The target was a toluene-4-monooxygenase system B family protein from Streptomyces, possibly a single domain of it: MSAIFIRAVFDGDLMVRLIPIDDTDSVASVAEAIAHQAVGTMVFPQDRPIGVWHDENLLDPKDTVGAVGIAPMDVLRVAYV

The starting binder was a nanobody (VHH), numbered here sequentially along its chain: EVQLQASGGGLVQAGGSLRLSCAASGRTFSIDTMAWFRQAPGKEREFVTAIRLILDTTSYTDSVKGRFTISRDNAKNTVYLEMNSLKPEDTAVYYCATTVLFFLYITRKEELYNYWGQGTQVTVSS

The site on the target combined a helical stretch (Ala28, Ser29, Ala31, Glu32, Ala35), strand residues including Phe10, Ile50 and Tyr80, and loops carrying Asp47, Arg48, Pro49, Pro61 and Lys62. The binder approached it mainly through CDR2 and CDR3. All structures and effects described here came from computer models, and none was checked by experiment.

Arg52Asn, in the binder's CDR2, was predicted to diminish binding relative to the starting design. Arg52 had formed a salt bridge with target Glu32, and the mutant could not be placed reliably on the target. Asparagine is shorter and uncharged, so this version of the interface may have depended on the ion pair.

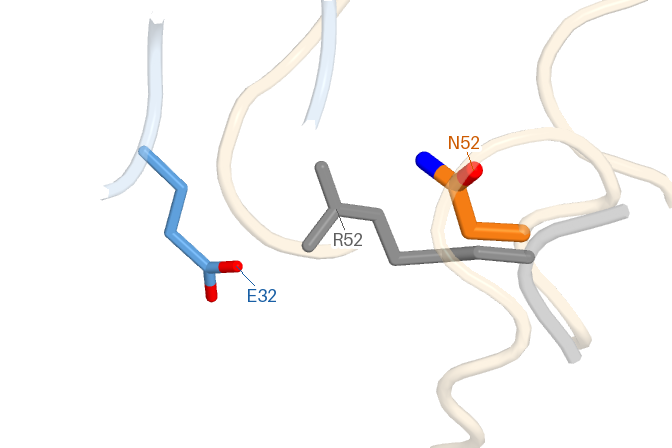
Arg52Asn near target Glu32, with the old side chain gray, the new one orange and the target's residues blue. Dashes in these pictures mark polar contacts in a single prediction; only those that persist from model to model count as bonds in the text.

The CDR3 pair Leu104Val and Tyr105Leu was also predicted to diminish binding. Leu104 had nestled against target Ala35, Ile50 and Tyr80, while Tyr105 hydrogen-bonded to the backbone of target Gln46. Valine has less reach and leucine has no hydroxyl, but with no dependable model of the complex, neither mutation could be singled out.

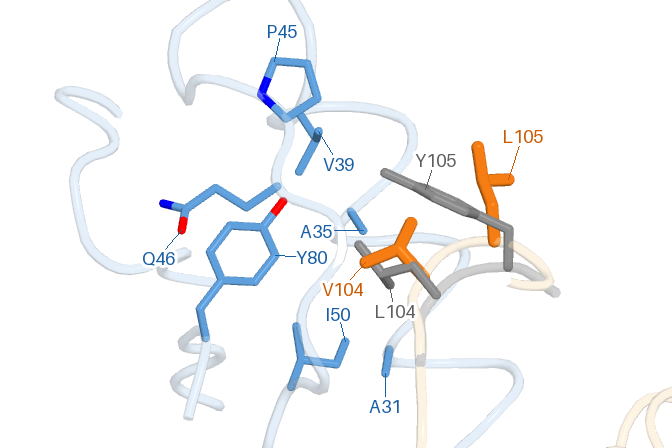
Leu104Val and Tyr105Leu with target Ala35, Gln46, Ile50 and Tyr80.

Leu101Glu, Phe102Tyr and Tyr105Gly, all in CDR3, were together predicted to boost binding, giving a new best design so far. Glu101 lay against target Pro49 as leucine had. Tyr102 kept phenylalanine's contacts with target Ala28, Ile50 and Pro61 and its backbone-to-backbone hydrogen bond with Ile50, while trading contact with Ala31 for a hydrogen bond to Glu32. Gly105 gave up the bond to target Gln46 and only grazed Glu32, and binder Thr107 lost its bond to target Asp47. Adding a hydroxyl while keeping the ring plausibly helped, though the gain belonged to the three mutations as a set.

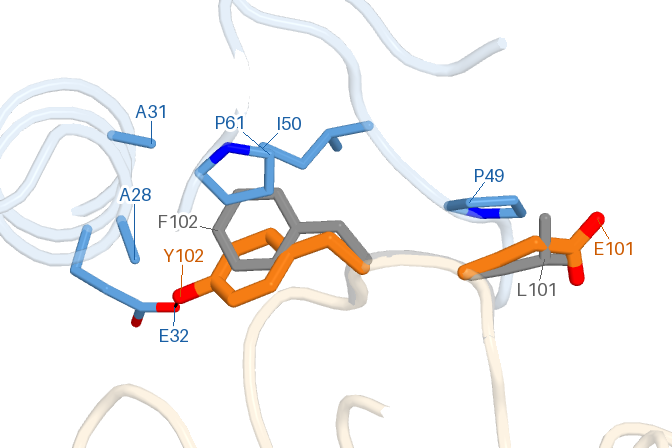
Phe102Tyr and Leu101Glu with target Ala28, Ala31, Glu32, Pro49, Ile50 and Pro61.

On that new background, Tyr102Asn was predicted to diminish binding sharply. The tyrosine had rested among target Ala28, Ile50 and Pro61, and without it the binder found no clear position. Asparagine can form hydrogen bonds but offers little nonpolar surface, which suggested that this patch needed the bulk of the ring.

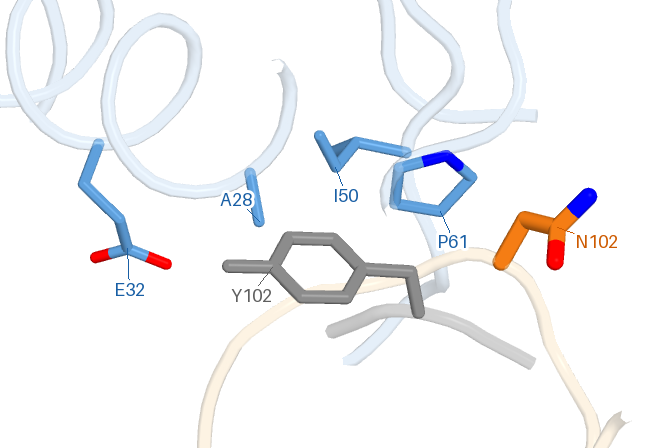
Tyr102Asn laid onto the earlier design's pose, with target Ala28, Glu32, Ile50 and Pro61.

Combining Ser30Asn in CDR1 with Ile54Leu and Leu55Gly in CDR2 was predicted to diminish binding greatly. Binder Ser30 had only brushed target Lys62, whereas Ile54 sat against target Ala28, Pro61 and Lys62, and Leu55 covered target Ala28, Ser29 and Glu32. The mutant's placement was uncertain. Stripping away the side chain over the helix was a likely cost, although the other mutations may have contributed.

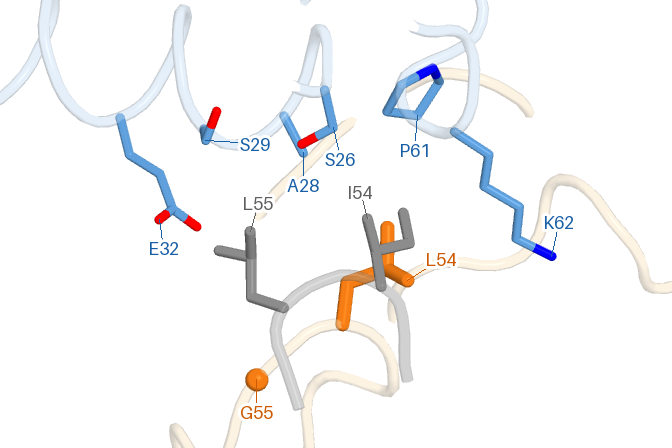
Ile54Leu and Leu55Gly with target Ala28, Ser29, Glu32, Pro61 and Lys62.

Phe29Asn, Tyr102Asn and Phe103Trp together were predicted to diminish binding heavily, and no trustworthy complex emerged. The backbone of binder Phe29 had hydrogen-bonded to target Lys62, and Phe103 had leaned on target Arg48 and Pro49. Since Tyr102Asn had been so costly alone, the result said little about the other two mutations.

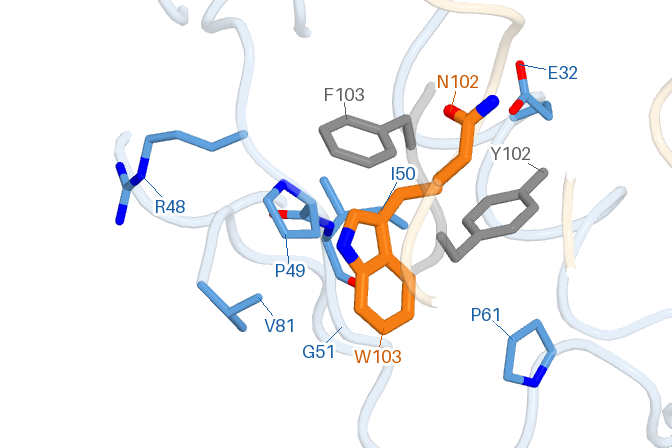
Phe103Trp and Tyr102Asn laid onto the earlier design's pose, with target Glu32, Arg48, Pro49, Ile50 and Pro61.

Leu104Arg by itself was predicted to diminish binding severely. In the best design so far, Leu104 occupied a mostly hydrophobic pocket formed by target Phe10, Glu32, Ala35, Ile50 and Tyr80. The mutant had no well-defined binding mode. A long, charged side chain was probably hard to bury there, even with the target's Glu32 nearby.

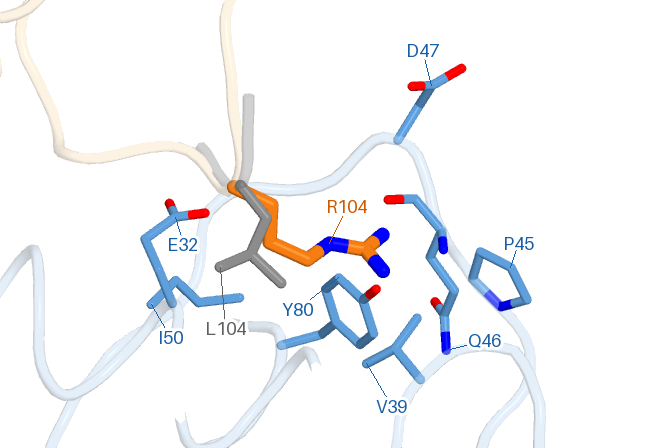
Leu104Arg laid onto the earlier design's pose, with target Glu32, Asp47, Ile50 and Tyr80.

The mutant carrying Phe29Ile and Gly105Arg was predicted to diminish binding. Binder Phe29 had held target Lys62 through its backbone, which isoleucine could in principle also do, and Gly105 had just skimmed target Glu32. Arginine may have crowded the loop or restricted its shape, but the modelled complex was too uncertain to separate the mutations.

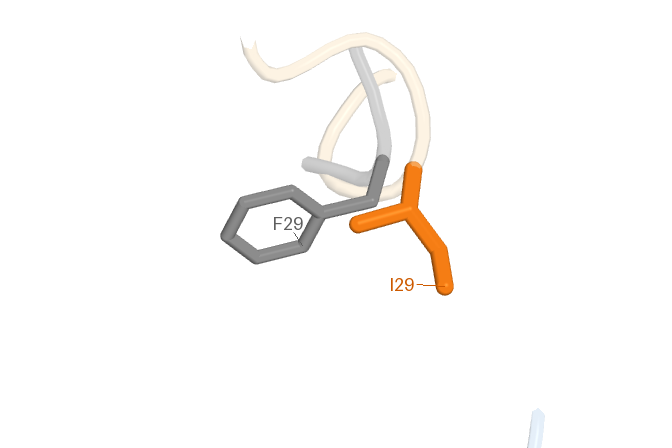
Phe29Ile, with no target residue close enough to be drawn.

Arg52Leu with Leu104Val was predicted to diminish binding by a wide margin. Leucine could not maintain the salt bridge to target Glu32, and the shorter valine presumably filled less of the pocket beside target Ile50 and Tyr80. Either change could have contributed to the lack of a convincing complex.

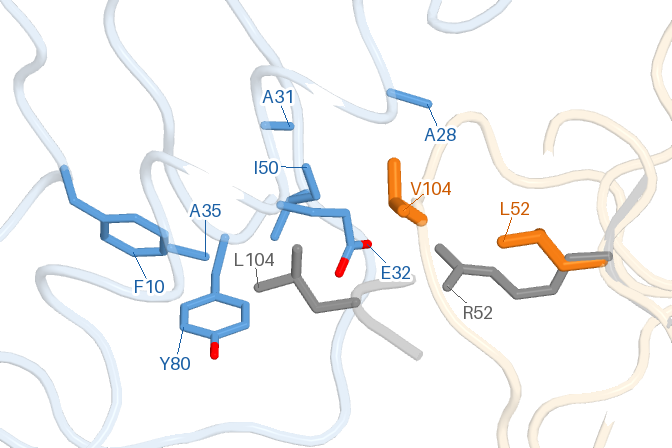
Leu104Val and Arg52Leu laid onto the earlier design's pose, with target Phe10, Glu32, Ala35, Ile50 and Tyr80.

Further along CDR3, Leu112Arg was predicted to diminish binding. Leu112 had made only glancing contact with target Asp47. Although arginine might have paired with that acid, the mutant did not settle into a reliable position, and the earlier contacts did not explain the loss.

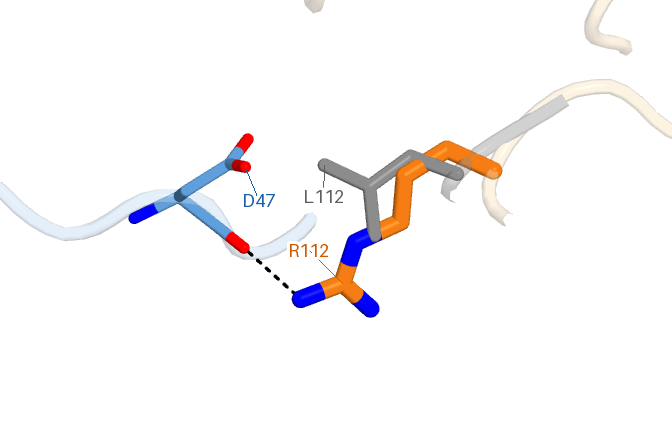
Leu112Arg near target Asp47.

Arg52His and Leu104Phe were jointly predicted to diminish binding substantially, leaving the binder's orientation unresolved. Histidine, shorter and usually neutral, was an unlikely substitute in the salt bridge with target Glu32. Phenylalanine kept position 104 hydrophobic, but its rigid ring may have fitted the leucine's pocket poorly. Their separate effects remained unknown.

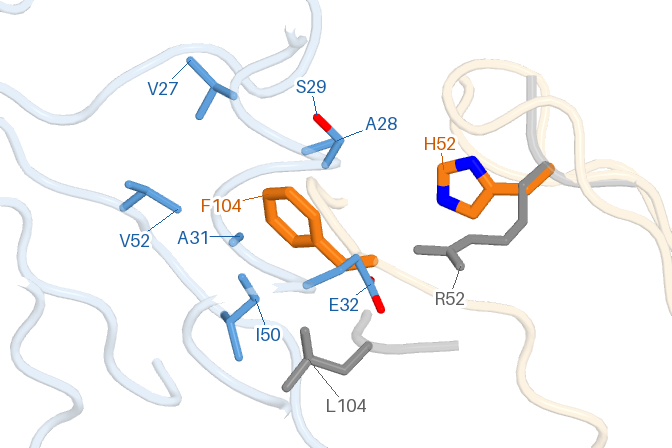
Leu104Phe and Arg52His laid onto the earlier design's pose, with target Ala28, Ala31, Glu32 and Ile50.

Phe29Ser in CDR1 and Leu55Met in CDR2 were predicted to boost binding, and this mutant became the best design so far. Binder Ser29 preserved the backbone hydrogen bond to target Lys62, and Met55 covered target Ala28, Ser29 and Glu32 just as leucine had. Elsewhere, binder Thr107 regained its bond to target Asp47. Flexible methionine may have followed the helix surface more closely, but the contacts at the mutated positions revealed no clear cause.

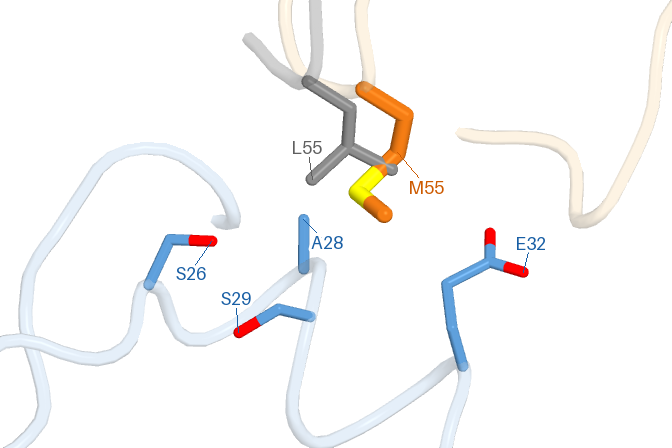
Leu55Met with target Ser26, Ala28, Ser29 and Glu32.

Leu112Asn was predicted to boost binding further and was carried forward. Like leucine, the asparagine only brushed target Asp47, but binder Phe103 now reached that residue too. A small, neutral, polar side chain may have suited this acidic edge better than either leucine or the long arginine.

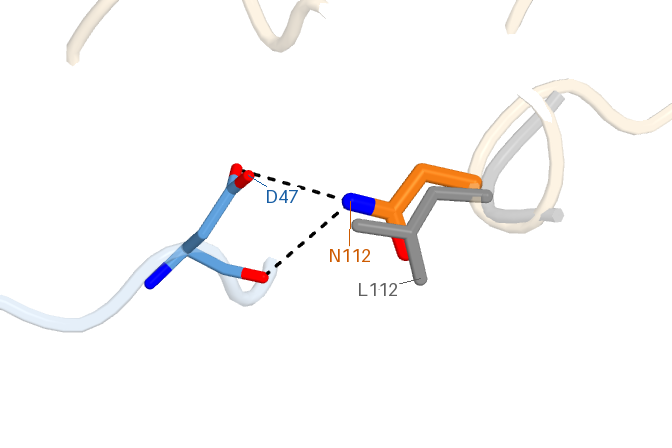
Leu112Asn near target Asp47.

Met55His, Leu104Lys and Thr107His were predicted to diminish binding drastically, and the model gave no firm arrangement for the complex. The mutations replaced the binder's cover over the target helix, its pocket-filling leucine and its threonine bonded to target Asp47. Charge at position 104 was a reasonable suspect after the arginine result, but it was not isolated here.

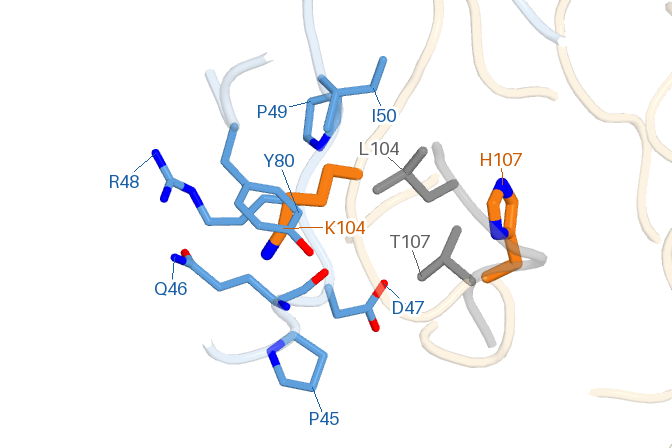
Leu104Lys and Thr107His laid onto the earlier design's pose, with target Asp47, Pro49, Ile50 and Tyr80.

Ser29Phe and Met55Leu, which restored the starting residues, were predicted to diminish binding strongly. Binder Phe29 kept the backbone bond to target Lys62, but Leu55 touched only target Ala28 and Glu32, losing target Ser29. Binder Ile54 also lost contact with target Ala28, while Tyr102 gained a hydrogen bond to that residue's backbone. A looser fit of CDR2 over the helix may have been responsible. The result supported binder Ser29 and Met55 as a pair without showing which mattered more.

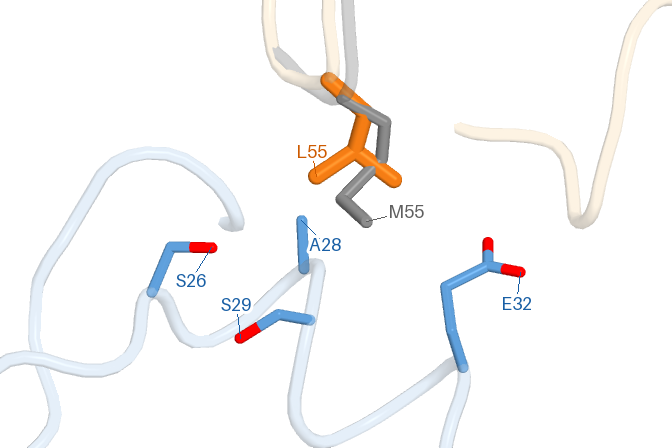
Met55Leu with target Ser26, Ala28, Ser29 and Glu32.

Asp32Pro in the binder's CDR1, together with Arg52Asn, was predicted to boost binding, and both were kept. Neither aspartate nor proline at binder position 32 made lasting contact with the target. Asn52 gave up the salt bridge and only grazed target Glu32, which instead formed a hydrogen bond with the backbone of binder Gly105. Arg52Asn alone had been unfavorable in the starting design, so its effect apparently depended on context. The proline may have reshaped CDR1, or the mutations accumulated since the start may have made the ion pair dispensable.

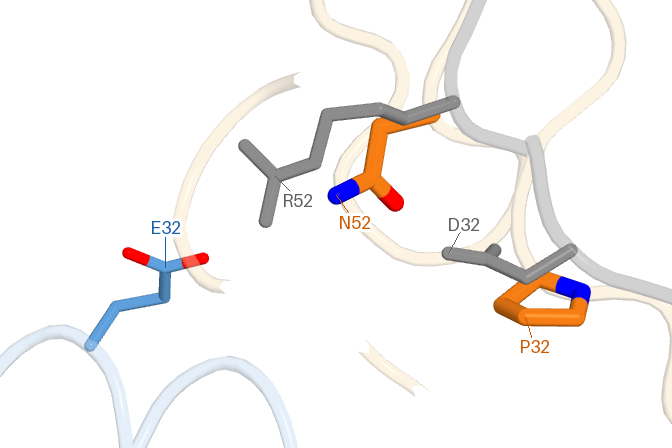
Arg52Asn and Asp32Pro with target Glu32.

Met55Ala, Glu101Ile and Phe103Ile were predicted to diminish binding markedly. Met55 had covered the target helix, Glu101 had rested on target Pro49, and Phe103 had spanned target Asp47, Arg48 and Pro49. No credible complex remained. Smaller side chains at 55 and 103 probably offered less contact surface, though the three effects could not be told apart.

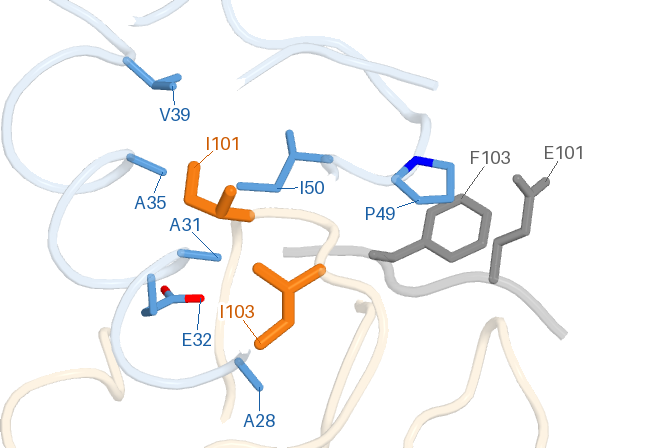
Phe103Ile and Glu101Ile with target Ala28, Glu32, Ala35, Pro49 and Ile50.

The best design overall carried Phe29Ser, Asp32Pro, Arg52Asn, Leu55Met, Leu101Glu, Phe102Tyr, Tyr105Gly and Leu112Asn. Together these were predicted to boost binding greatly over the start, with a confidently modelled interface. Its sequence was: EVQLQASGGGLVQAGGSLRLSCAASGRTSSIPTMAWFRQAPGKEREFVTAINLIMDTTSYTDSVKGRFTISRDNAKNTVYLEMNSLKPEDTAVYYCATTVEYFLGITRKEENYNYWGQGTQVTVSS

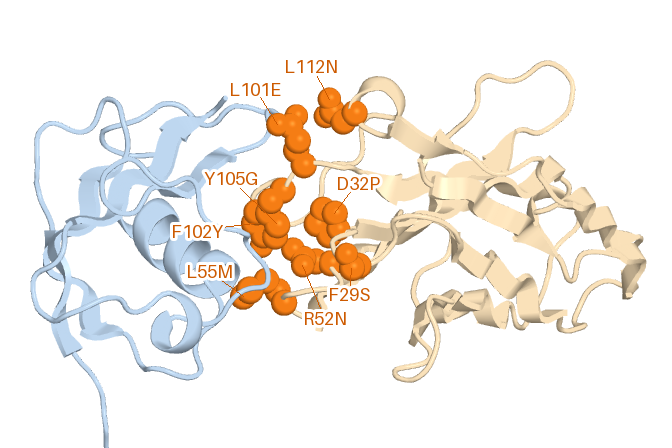
The whole final complex, with the target pale blue, the binder pale orange and the side chains that differ from the start as orange spheres.

The predictions favored a hydrophobic CDR3 core on this target. Binder position 102 was best served by an aromatic ring against target Ala28, Ile50 and Pro61, with tyrosine also bonding to Glu32 and its backbone pairing with Ile50. Position 104 favored leucine in the pocket lined by target Phe10, Ala35, Ile50 and Tyr80, and Phe103 covered target Asp47 to Pro49. In CDR2, the preferred designs kept sizeable nonpolar side chains, Ile54 and Met55, over the target helix, with methionine favored alongside binder Ser29.

Around that core, the models favored polar partners for the target's charged residues. Target Asp47 ended with hydrogen bonds from binder Thr107 and Asn112 and a salt bridge from Lys109. Target Glu32 was met by Tyr102 and the Gly105 backbone, and target Lys62 by the backbone of binder Ser29. The predictions argued against a small polar residue at 102, a positive charge at 104 and arginine at 112. Less directly, they disfavored other replacements of Leu104 and shrinking position 55, while giving up Arg52 was favorable only in the later design that also gained Pro32.